# Nanobody replacements at the surface of a Lysobacter HPF/RaiA protein

The target is an HPF/RaiA family ribosome-associated protein from Lysobacter.

Target sequence: MRIEINHDKNIQFDESVERHVRQTLDNTLARFADQVTRVEVHLHDKNAERRGANDRQCLLEAKVEGRPPLAVSDDADSIGAAITGAAKKLQRRLDTDLGRLH

Starting nanobody (VHH), numbered sequentially along the chain: QVQLVESGGGLVQAGGSLRLSCAASGSISNAYKMGWYRQAPGKQRELVAAITLSGSTNYADSVKGRFTISRDNAKNTVYLQMNSLKPGDTAVYYCNLRTIEGDYVQDYWGQGTQVTVSS

Computed backbone of the complex, before any changes:
């Protein structure tokens, strides 16, 4: 499963955040690893000039072999929480769409 | 809704250049990616280039080093500079905008602009 990460300039993105993204996705999507070929991560600061509740967004686009892409998003107070929430949404969406094909 | 209008296509000799433009109108607040796809007759539509809101770019291997995607946020316009064109680049080029609506991807497409590269 290939993971590609895109983020806004105002997002502090370092090796620690990158490792967290990759570990979260690898762990959460482990049972779909042979069906999901690519996950695009989009990290946004929705209120870059203003502070507000849940102003960090993680959007995940998953490329599934032989199927149209899936996307989910989650908003949270932190990038870490937004990543975790979006990953859980993607896992649930894959469970529904793929039915755990084994 | 979103309207996408492409322009800049045409006939060009191999080795030549074209610049495609795509203007987006309507609500694009939930957009996360814009790009260009192309489709030759009898073939599947394929990605050429994409650009995110953060400015990150992605290119098909067949066009890397020859094509450059860029955008003008003030005009909600994305551009594709196509250099060193080859006959194999002949296709209809479609502008694409990707949004997330609820929990699914929504693709918006332009009507397409023909690019024909003669040998």
């Amino acid at each position: 499963m290939r993971i590609e990460i895109n983020h806004d300039k105002n997002i502090q993105f370092d090796e620690s955040v990158e490792r967290h993204v990759r570990q979260t996705l690898d762990n959460t999507l482990a049972r779909f690893a042979d069906q999901v070929t690519r996950v695009e991560v989009h990290l946004h600061d929705k209120n870059a000039e203003r502070r507000g509740a849940n102003d960090r967004q993680c959007l995940l686009e998953a490329k599934v072999e032989g199927r149209p892409p899936l996307a989910v998003s989650d908003d949270a107070d932190s990038i870490g929480a937004a990543i975790t929430g979006a990953a859980k949404k993607l896992q649930r969406r894959l469970d529904t769409d793929l039915g755990r094909l084994h | 809704q979103v309207q996408l209008v492409e322009s800049g296509g045409g006939l060009v000799q191999a080795g030549g250049s074209l610049r495609l433009s795509c203007a987006a109108s309507g609500s694009i607040s939930n957009a996360y990616k814009m790009g260009w796809y192309r489709q030759a007759p009898g073939k599947q539509r394929e990605l050429v280039a994409a650009i995110t809101l953060s400015g990150s770019t992605n290119y098909a291997d067949s066009v890397k080093g020859r094509f450059t995607i860029s955008r003008d946020n003030a005009k909600n316009t994305v551009y594709l500079q196509m250099n060193s064109l080859k006959p194999g680049d002949t296709a209809v080029y479609y502008c694409n905008l990707r949004t997330i609506e609820g929990d699914y991807v929504q693709d918006y497409w332009g009507q397409g602009t023909q690019v024909t590269v003669s040998s």

All structures and binding outcomes here are computed predictions, not measurements.

## The loops facing the target's strands

The first mutant carries I100W in CDR3, which is predicted to be a setback. The binder's Ile100 rests against the target's strand residues Leu59, Ala71 and Val72, a nonpolar patch suited to an aliphatic side chain. Tryptophan may be too bulky there, although the mutant has no reliable pose to confirm this. The starting sequence remains the working design.

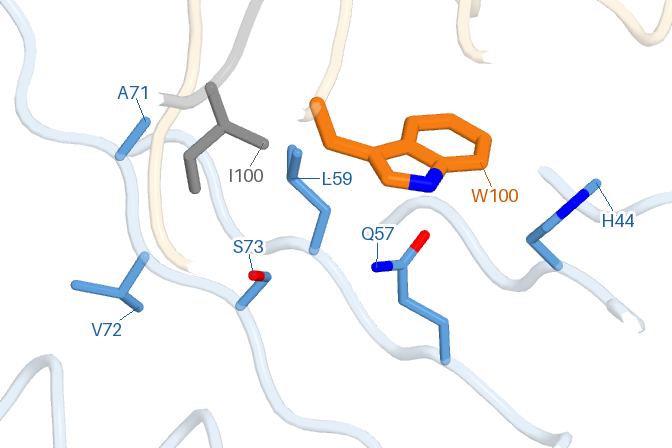
I100W is shown with the old side chain in gray, the new one in orange, and target residues including Leu59, Ala71 and Val72 in blue. Dashes in these pictures mark polar contacts in a single prediction; the text follows the consensus of the predictions, so the two can differ.

With K33A in CDR1, the modelled complex seems more loosely bound. The binder's Lys33 forms salt bridges with target Glu40 and Glu61. The mutant's placement is uncertain, but alanine has neither the charge nor the reach to pair with these carboxylates, which probably explains the loss. Lys33 stays.

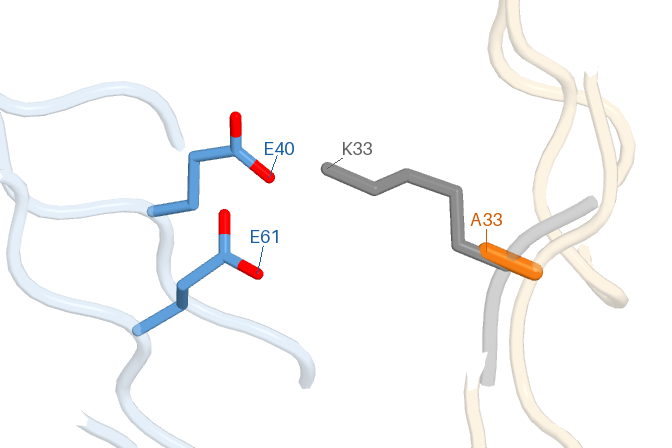
K33A is laid onto the earlier design's pose, beside target Glu40 and Glu61.

Against the target, K33H together with T52N in CDR2 makes for a worse predicted binder. Thr52 normally leans on target His42, and neither new side chain can be placed reliably. Histidine is shorter than lysine and mostly neutral, so weaker pairing with the target's glutamates is plausible, though Asn52 may share the blame. Neither replacement is kept.

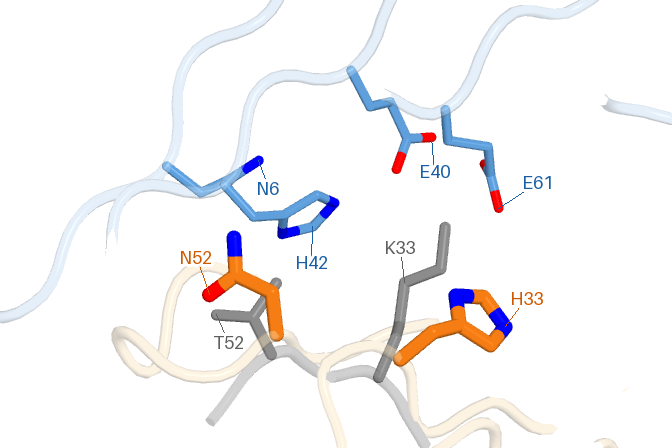
K33H and T52N are overlaid on the earlier pose, with target Asn6, Glu40, His42 and Glu61.

As a result of Y32H in CDR1 and S54N in CDR2, computed affinity decreases. The binder's Tyr32 lies against target His42 and Leu59 and hydrogen-bonds to Glu61, whereas Ser54 only grazes target Asn6, His7 and Asp8. The new contacts are unresolved. A smaller ring may fail to cover the same surface while reaching Glu61, but the replacements are not tested separately, and both are dropped.

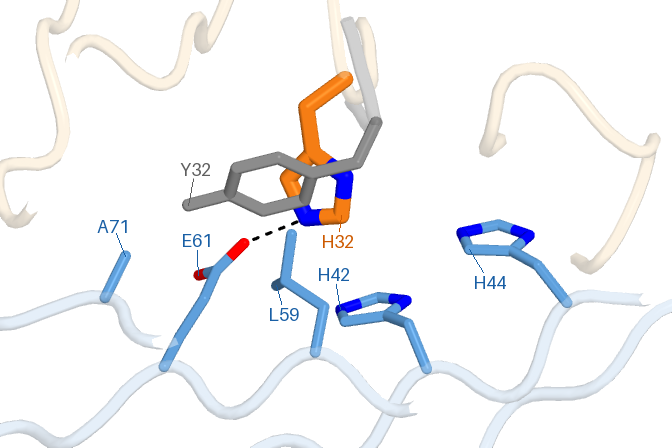
Y32H is shown among target His42, His44, Leu59, Glu61 and Ala71.

## The CDR2 and CDR3 sides of the interface

N58D in CDR2 with D103E in CDR3 is likely a wash for predicted binding. The binder's Asn58 is only marginally in contact with target Arg38, and Asp103 makes a hydrogen bond involving the backbone with the target's helical Arg93. The mutant's geometry is unclear, but a peripheral change and a swap that preserves negative charge could both be tolerated. The working design is unchanged.

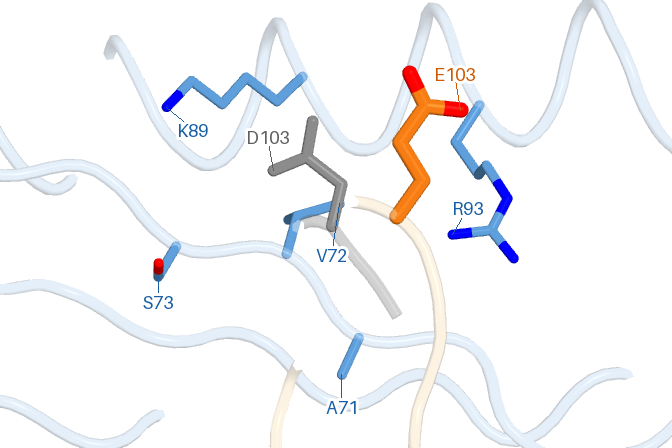
D103E is shown with target Ala71, Val72, Ser73, Lys89 and Arg93.

With T52A and the CDR3 replacement R98S, the predicted complex seems less tightly bound. The binder's Arg98 forms a salt bridge with target Glu61 that serine cannot reproduce, and alanine offers target His42 less surface than threonine does. Either loss could matter, and no dependable pose distinguishes them. The pair is set aside.

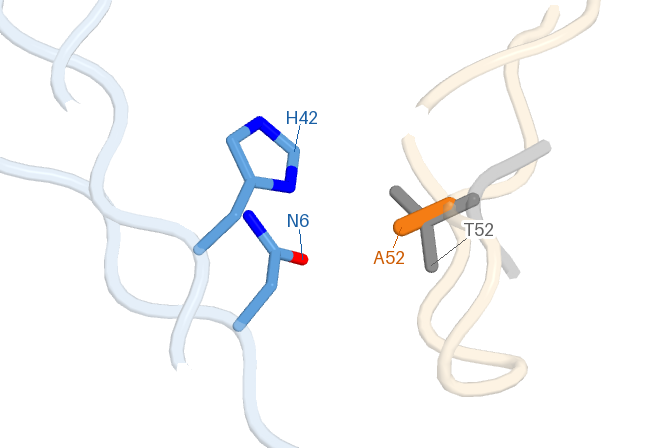
T52A is shown next to target Asn6 and His42.

S56W in CDR2, combined with R98I, is expected to make for a worse binder. Ser56 lies at the fringe of the interface near target Asn6, and where a tryptophan would settle is unknown. Isoleucine, like serine before it, removes the charge that pairs with target Glu61. That shared loss suggests Arg98 matters, although each mutant carries another replacement. Ser56 and Arg98 are retained.

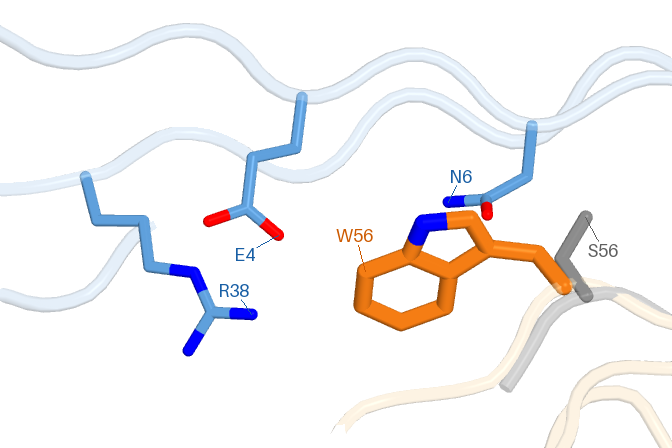
S56W is superimposed on the earlier pose, near target Glu4, Asn6 and Arg38.

As a result of K33F and the CDR3 replacement Y104I, predicted affinity falls. The binder's Tyr104 only brushes target Ala71 and Arg93 in the working design, while Lys33 is engaged with target Glu40 and Glu61. The mutant cannot be positioned with confidence, but a nonpolar ring is a poor partner for those acids, consistent with the other losses of Lys33. The starting sequence still stands.

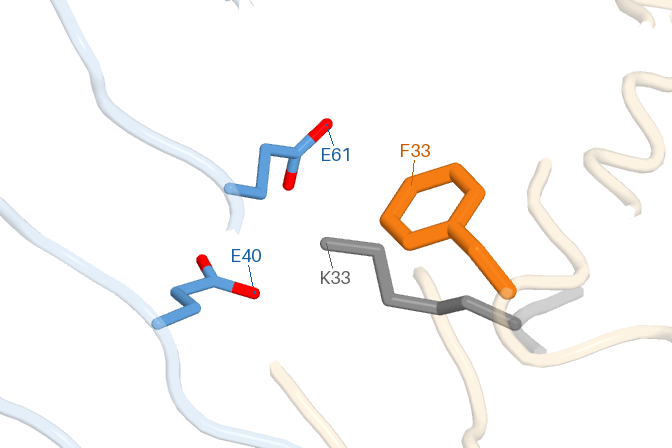
K33F is shown with target Glu40 and Glu61.

T52K with the CDR3 replacement V105A is predicted to be a large improvement. Lys52 preserves threonine's contact with target His42, extends along Asn6 and forms a salt bridge with Glu4. Val105 sat against target Leu70 and Ala71, whereas Ala105 meets the target's loop residue Pro69 and shares a backbone-to-backbone hydrogen bond with it.

Elsewhere, the binder's Tyr32 gains contact with target Ala71, and Ser54 with target His7. Asp103 trades its backbone hydrogen bond with target Arg93 for a main-chain pairing with Ala71. Lysine appears to reach an unused acid, while the smaller alanine may let CDR3 approach the target's backbone, but neither can be credited alone. Both enter the working design.

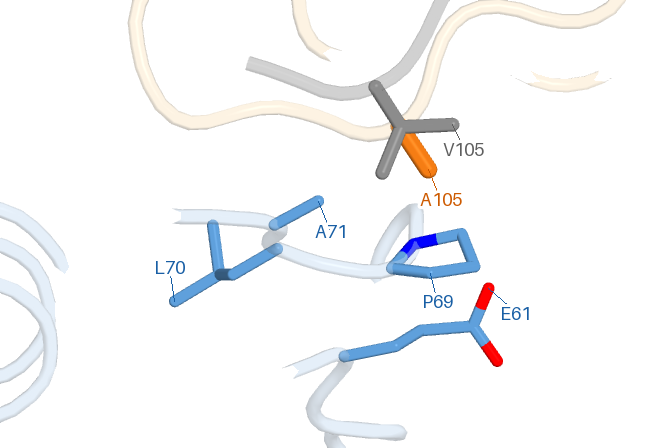
V105A is shown with target Glu61, Pro69, Leu70 and Ala71.

With L53Y in CDR2, the modelled complex seems far more loosely bound. The binder's Leu53 sits against His44 on a target strand. No trustworthy arrangement emerges for the tyrosine, so the contacts do not explain the size of the drop. This mutant is not carried forward.

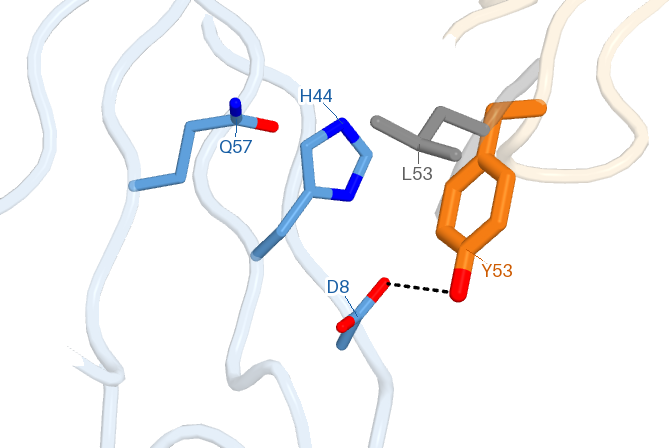
L53Y is shown near target Asp8, His44 and Gln57.

Against the target, L53Y paired with I100A makes for a better predicted binder. Tyr53 keeps the contact with target His44 and adds hydrogen bonds to His44 and Glu49. Ala100 touches target Ala71, where isoleucine also covered Leu59 and Val72. Because L53Y alone fares so poorly, I100A accounts for the reversal, although its effect without Tyr53 is unknown. A small residue at position 100 may let the binder settle so that the tyrosine fits, which would agree with the earlier result for tryptophan. Both replacements join the working design.

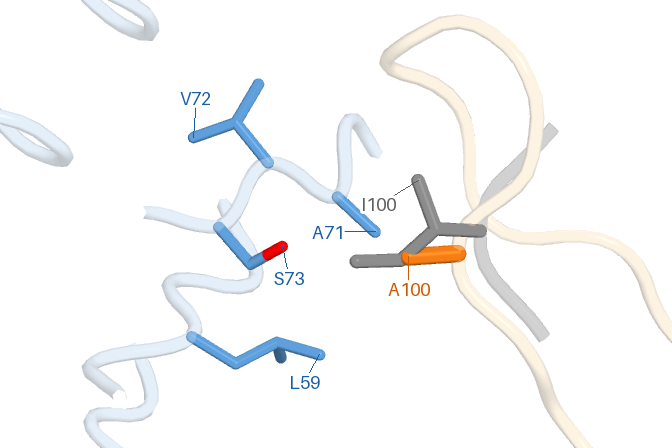
I100A is shown with target Leu59, Ala71, Val72 and Ser73.

## The surface around target Ala71 and Arg93

As a result of Y32R and A105Y, computed affinity decreases sharply. The binder's Tyr32 now contacts target His42, Leu59, Glu61 and Ala71 and still hydrogen-bonds to Glu61, while Ala105 pairs with the backbone of target Pro69. The mutant's binding mode is uncertain. Arginine could complement Glu61 but may not replace the ring's fit, and tyrosine may crowd the approach to Pro69. Neither is adopted.

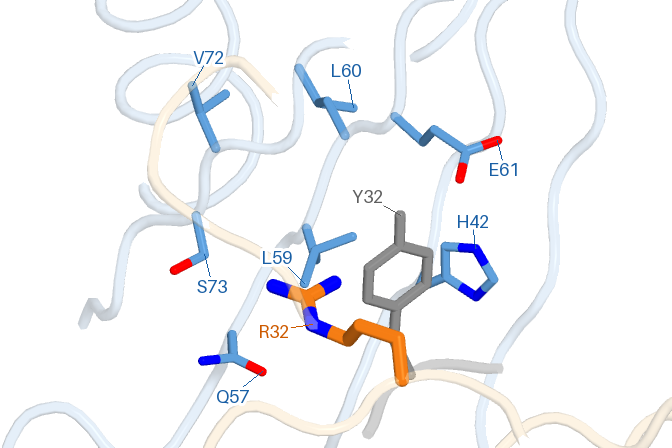
Y32R is laid onto the earlier pose, among target residues including His42, Leu59 and Glu61.

Y104R is likely a major setback for predicted binding. In the working design, Tyr104 has become well engaged: it lies against target Leu70 and Arg93, pairs with the backbone of Ala71 and hydrogen-bonds to Asp97. Arg104 loses these contacts and brings a positive charge close to target Arg93. Lost packing and charge repulsion probably both contribute, and Tyr104 stays.

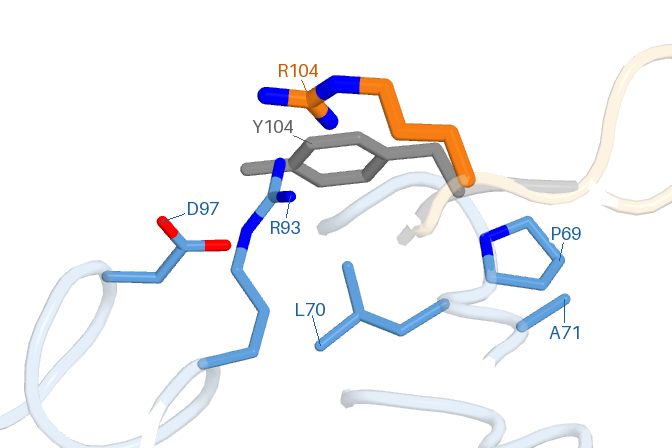
Y104R is shown with target Pro69, Leu70, Ala71, Arg93 and Asp97.

With D103F and A105Y, the computed complex seems much more loosely bound. The binder's Asp103 pairs with the backbone of target Ala71, contacts Val72 and forms a salt bridge with Arg93. Phenylalanine cannot supply that charge, and Tyr105 again puts bulk where alanine sits close to the target. Both explanations are tentative because the mutant lacks a settled pose. The pair is discarded.

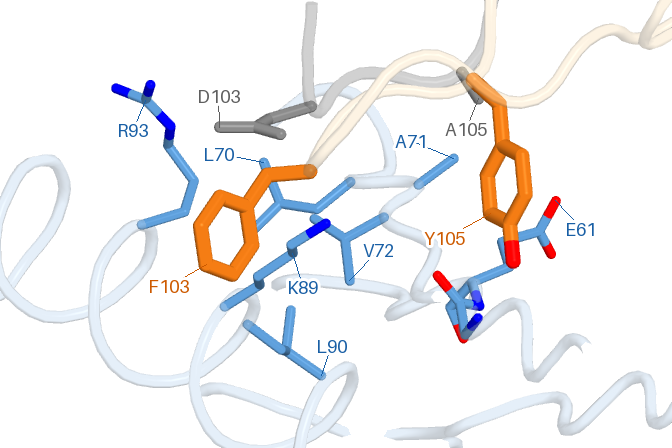
D103F and A105Y are overlaid on the earlier pose, with target residues including Leu70, Ala71, Val72 and Arg93.

## CDR1 and its neighbouring loops

Against the target, Y32N with K52N makes for a far worse predicted binder. Asparagine lacks the broad ring that Tyr32 lays across target His42 and Leu59, and also the length and charge that connect Lys52 to target Glu4. The new contacts cannot be assigned, nor can the loss be divided between the positions. The working design keeps Tyr32 and Lys52.

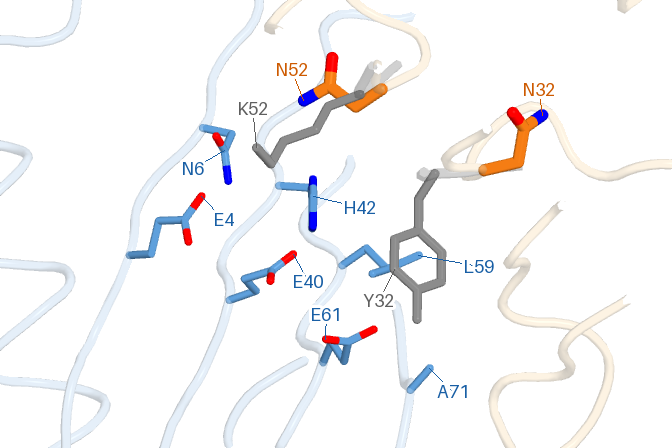
Y32N and K52N are superimposed on the earlier pose, with target residues including Glu4, His42, Leu59 and Glu61.

As a result of S56G and R98L, expected affinity drops steeply. The binder's Ser56 still only skims target Asn6, while Arg98 retains its salt bridge with target Glu61. Although the mutant's pose is unreliable, losing that charge is the simplest explanation, as with serine and isoleucine at position 98. Glycine could also loosen CDR2. Neither replacement is kept.

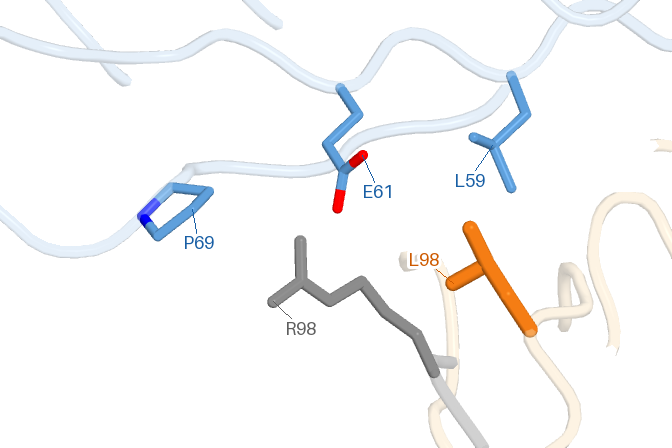
R98L is shown with target Leu59, Glu61 and Pro69.

I28T in CDR1 is predicted to be an improvement. Neither isoleucine nor threonine makes a lasting contact with the target, but neighbouring binder residues gain some. Ser29 forms a backbone hydrogen bond with the target's loop residue Lys46, and Asn30 hydrogen-bonds to target Gln57 and Ser73. The effect therefore seems indirect, perhaps because a smaller, more polar side chain lets CDR1 change shape. Thr28 enters the working design.

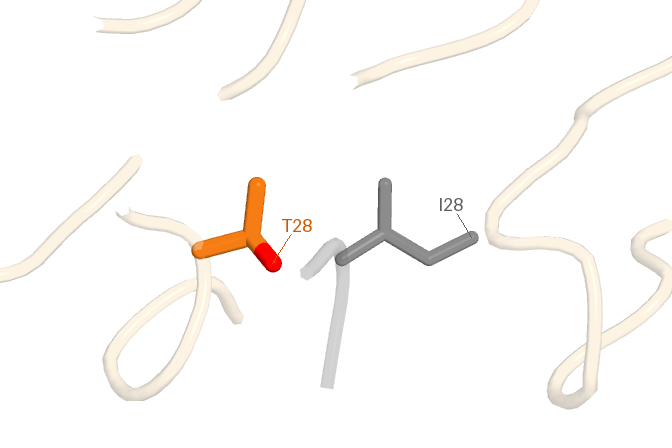
I28T is shown with the old binder laid onto the new pose and no target residue near enough to draw.

## The interface as a whole

The best design carries I28T, T52K, L53Y, I100A and V105A. Its predicted binding is far better than that of the starting nanobody, and its interface is modelled with confidence.

Final sequence: QVQLVESGGGLVQAGGSLRLSCAASGSTSNAYKMGWYRQAPGKQRELVAAIKYSGSTNYADSVKGRFTISRDNAKNTVYLQMNSLKPGDTAVYYCNLRTAEGDYAQDYWGQGTQVTVSS

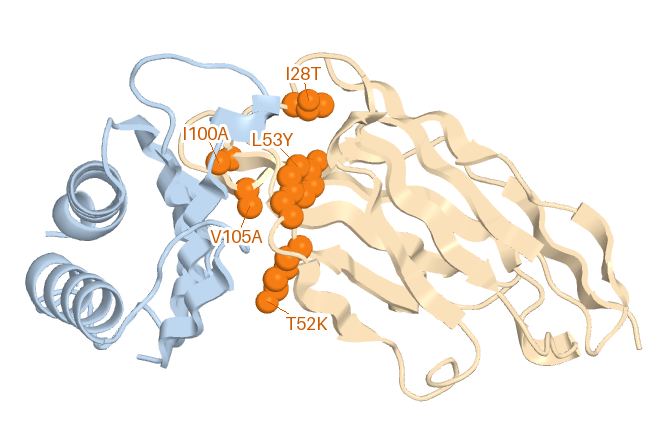
The whole final complex is shown with the target in pale blue, the binder in pale orange and the side chains that differ from the start as orange spheres.

The predictions favor long, positively charged binder side chains opposite the acids on the target's strands: Lys33 at Glu40 and Glu61, Arg98 at Glu61, and Lys52 at Glu4, even though Lys52 also lies near target Arg38. They favor tyrosine where a ring can combine packing with a hydrogen bond, as Tyr32 does at target Glu61 and Tyr104 does around target Leu70, Arg93 and Asp97. Single replacements support Lys33 and Tyr104 directly, while the other assignments rest on paired changes.

Along target Pro69 to Val72, the preferred CDR3 has small side chains at positions 100 and 105, backbone hydrogen bonds from residues 103 to 105, and an acid at 103 facing target Arg93. In the final model, Ala100 is enough to contact target Leu59, Ala71 and Val72. Tyr53 is favored only in the company of Ala100, and it ends up resting on target His44 without its earlier hydrogen bonds. In CDR1, threonine at position 28 appears to support the polar contacts of Ser29 and Asn30.

The predictions argue against removing the binder's positive charges at 33, 52 or 98, giving up the tyrosine at 32, placing arginine at 104 beside target Arg93, or putting large aromatic side chains at 100, 103 or 105.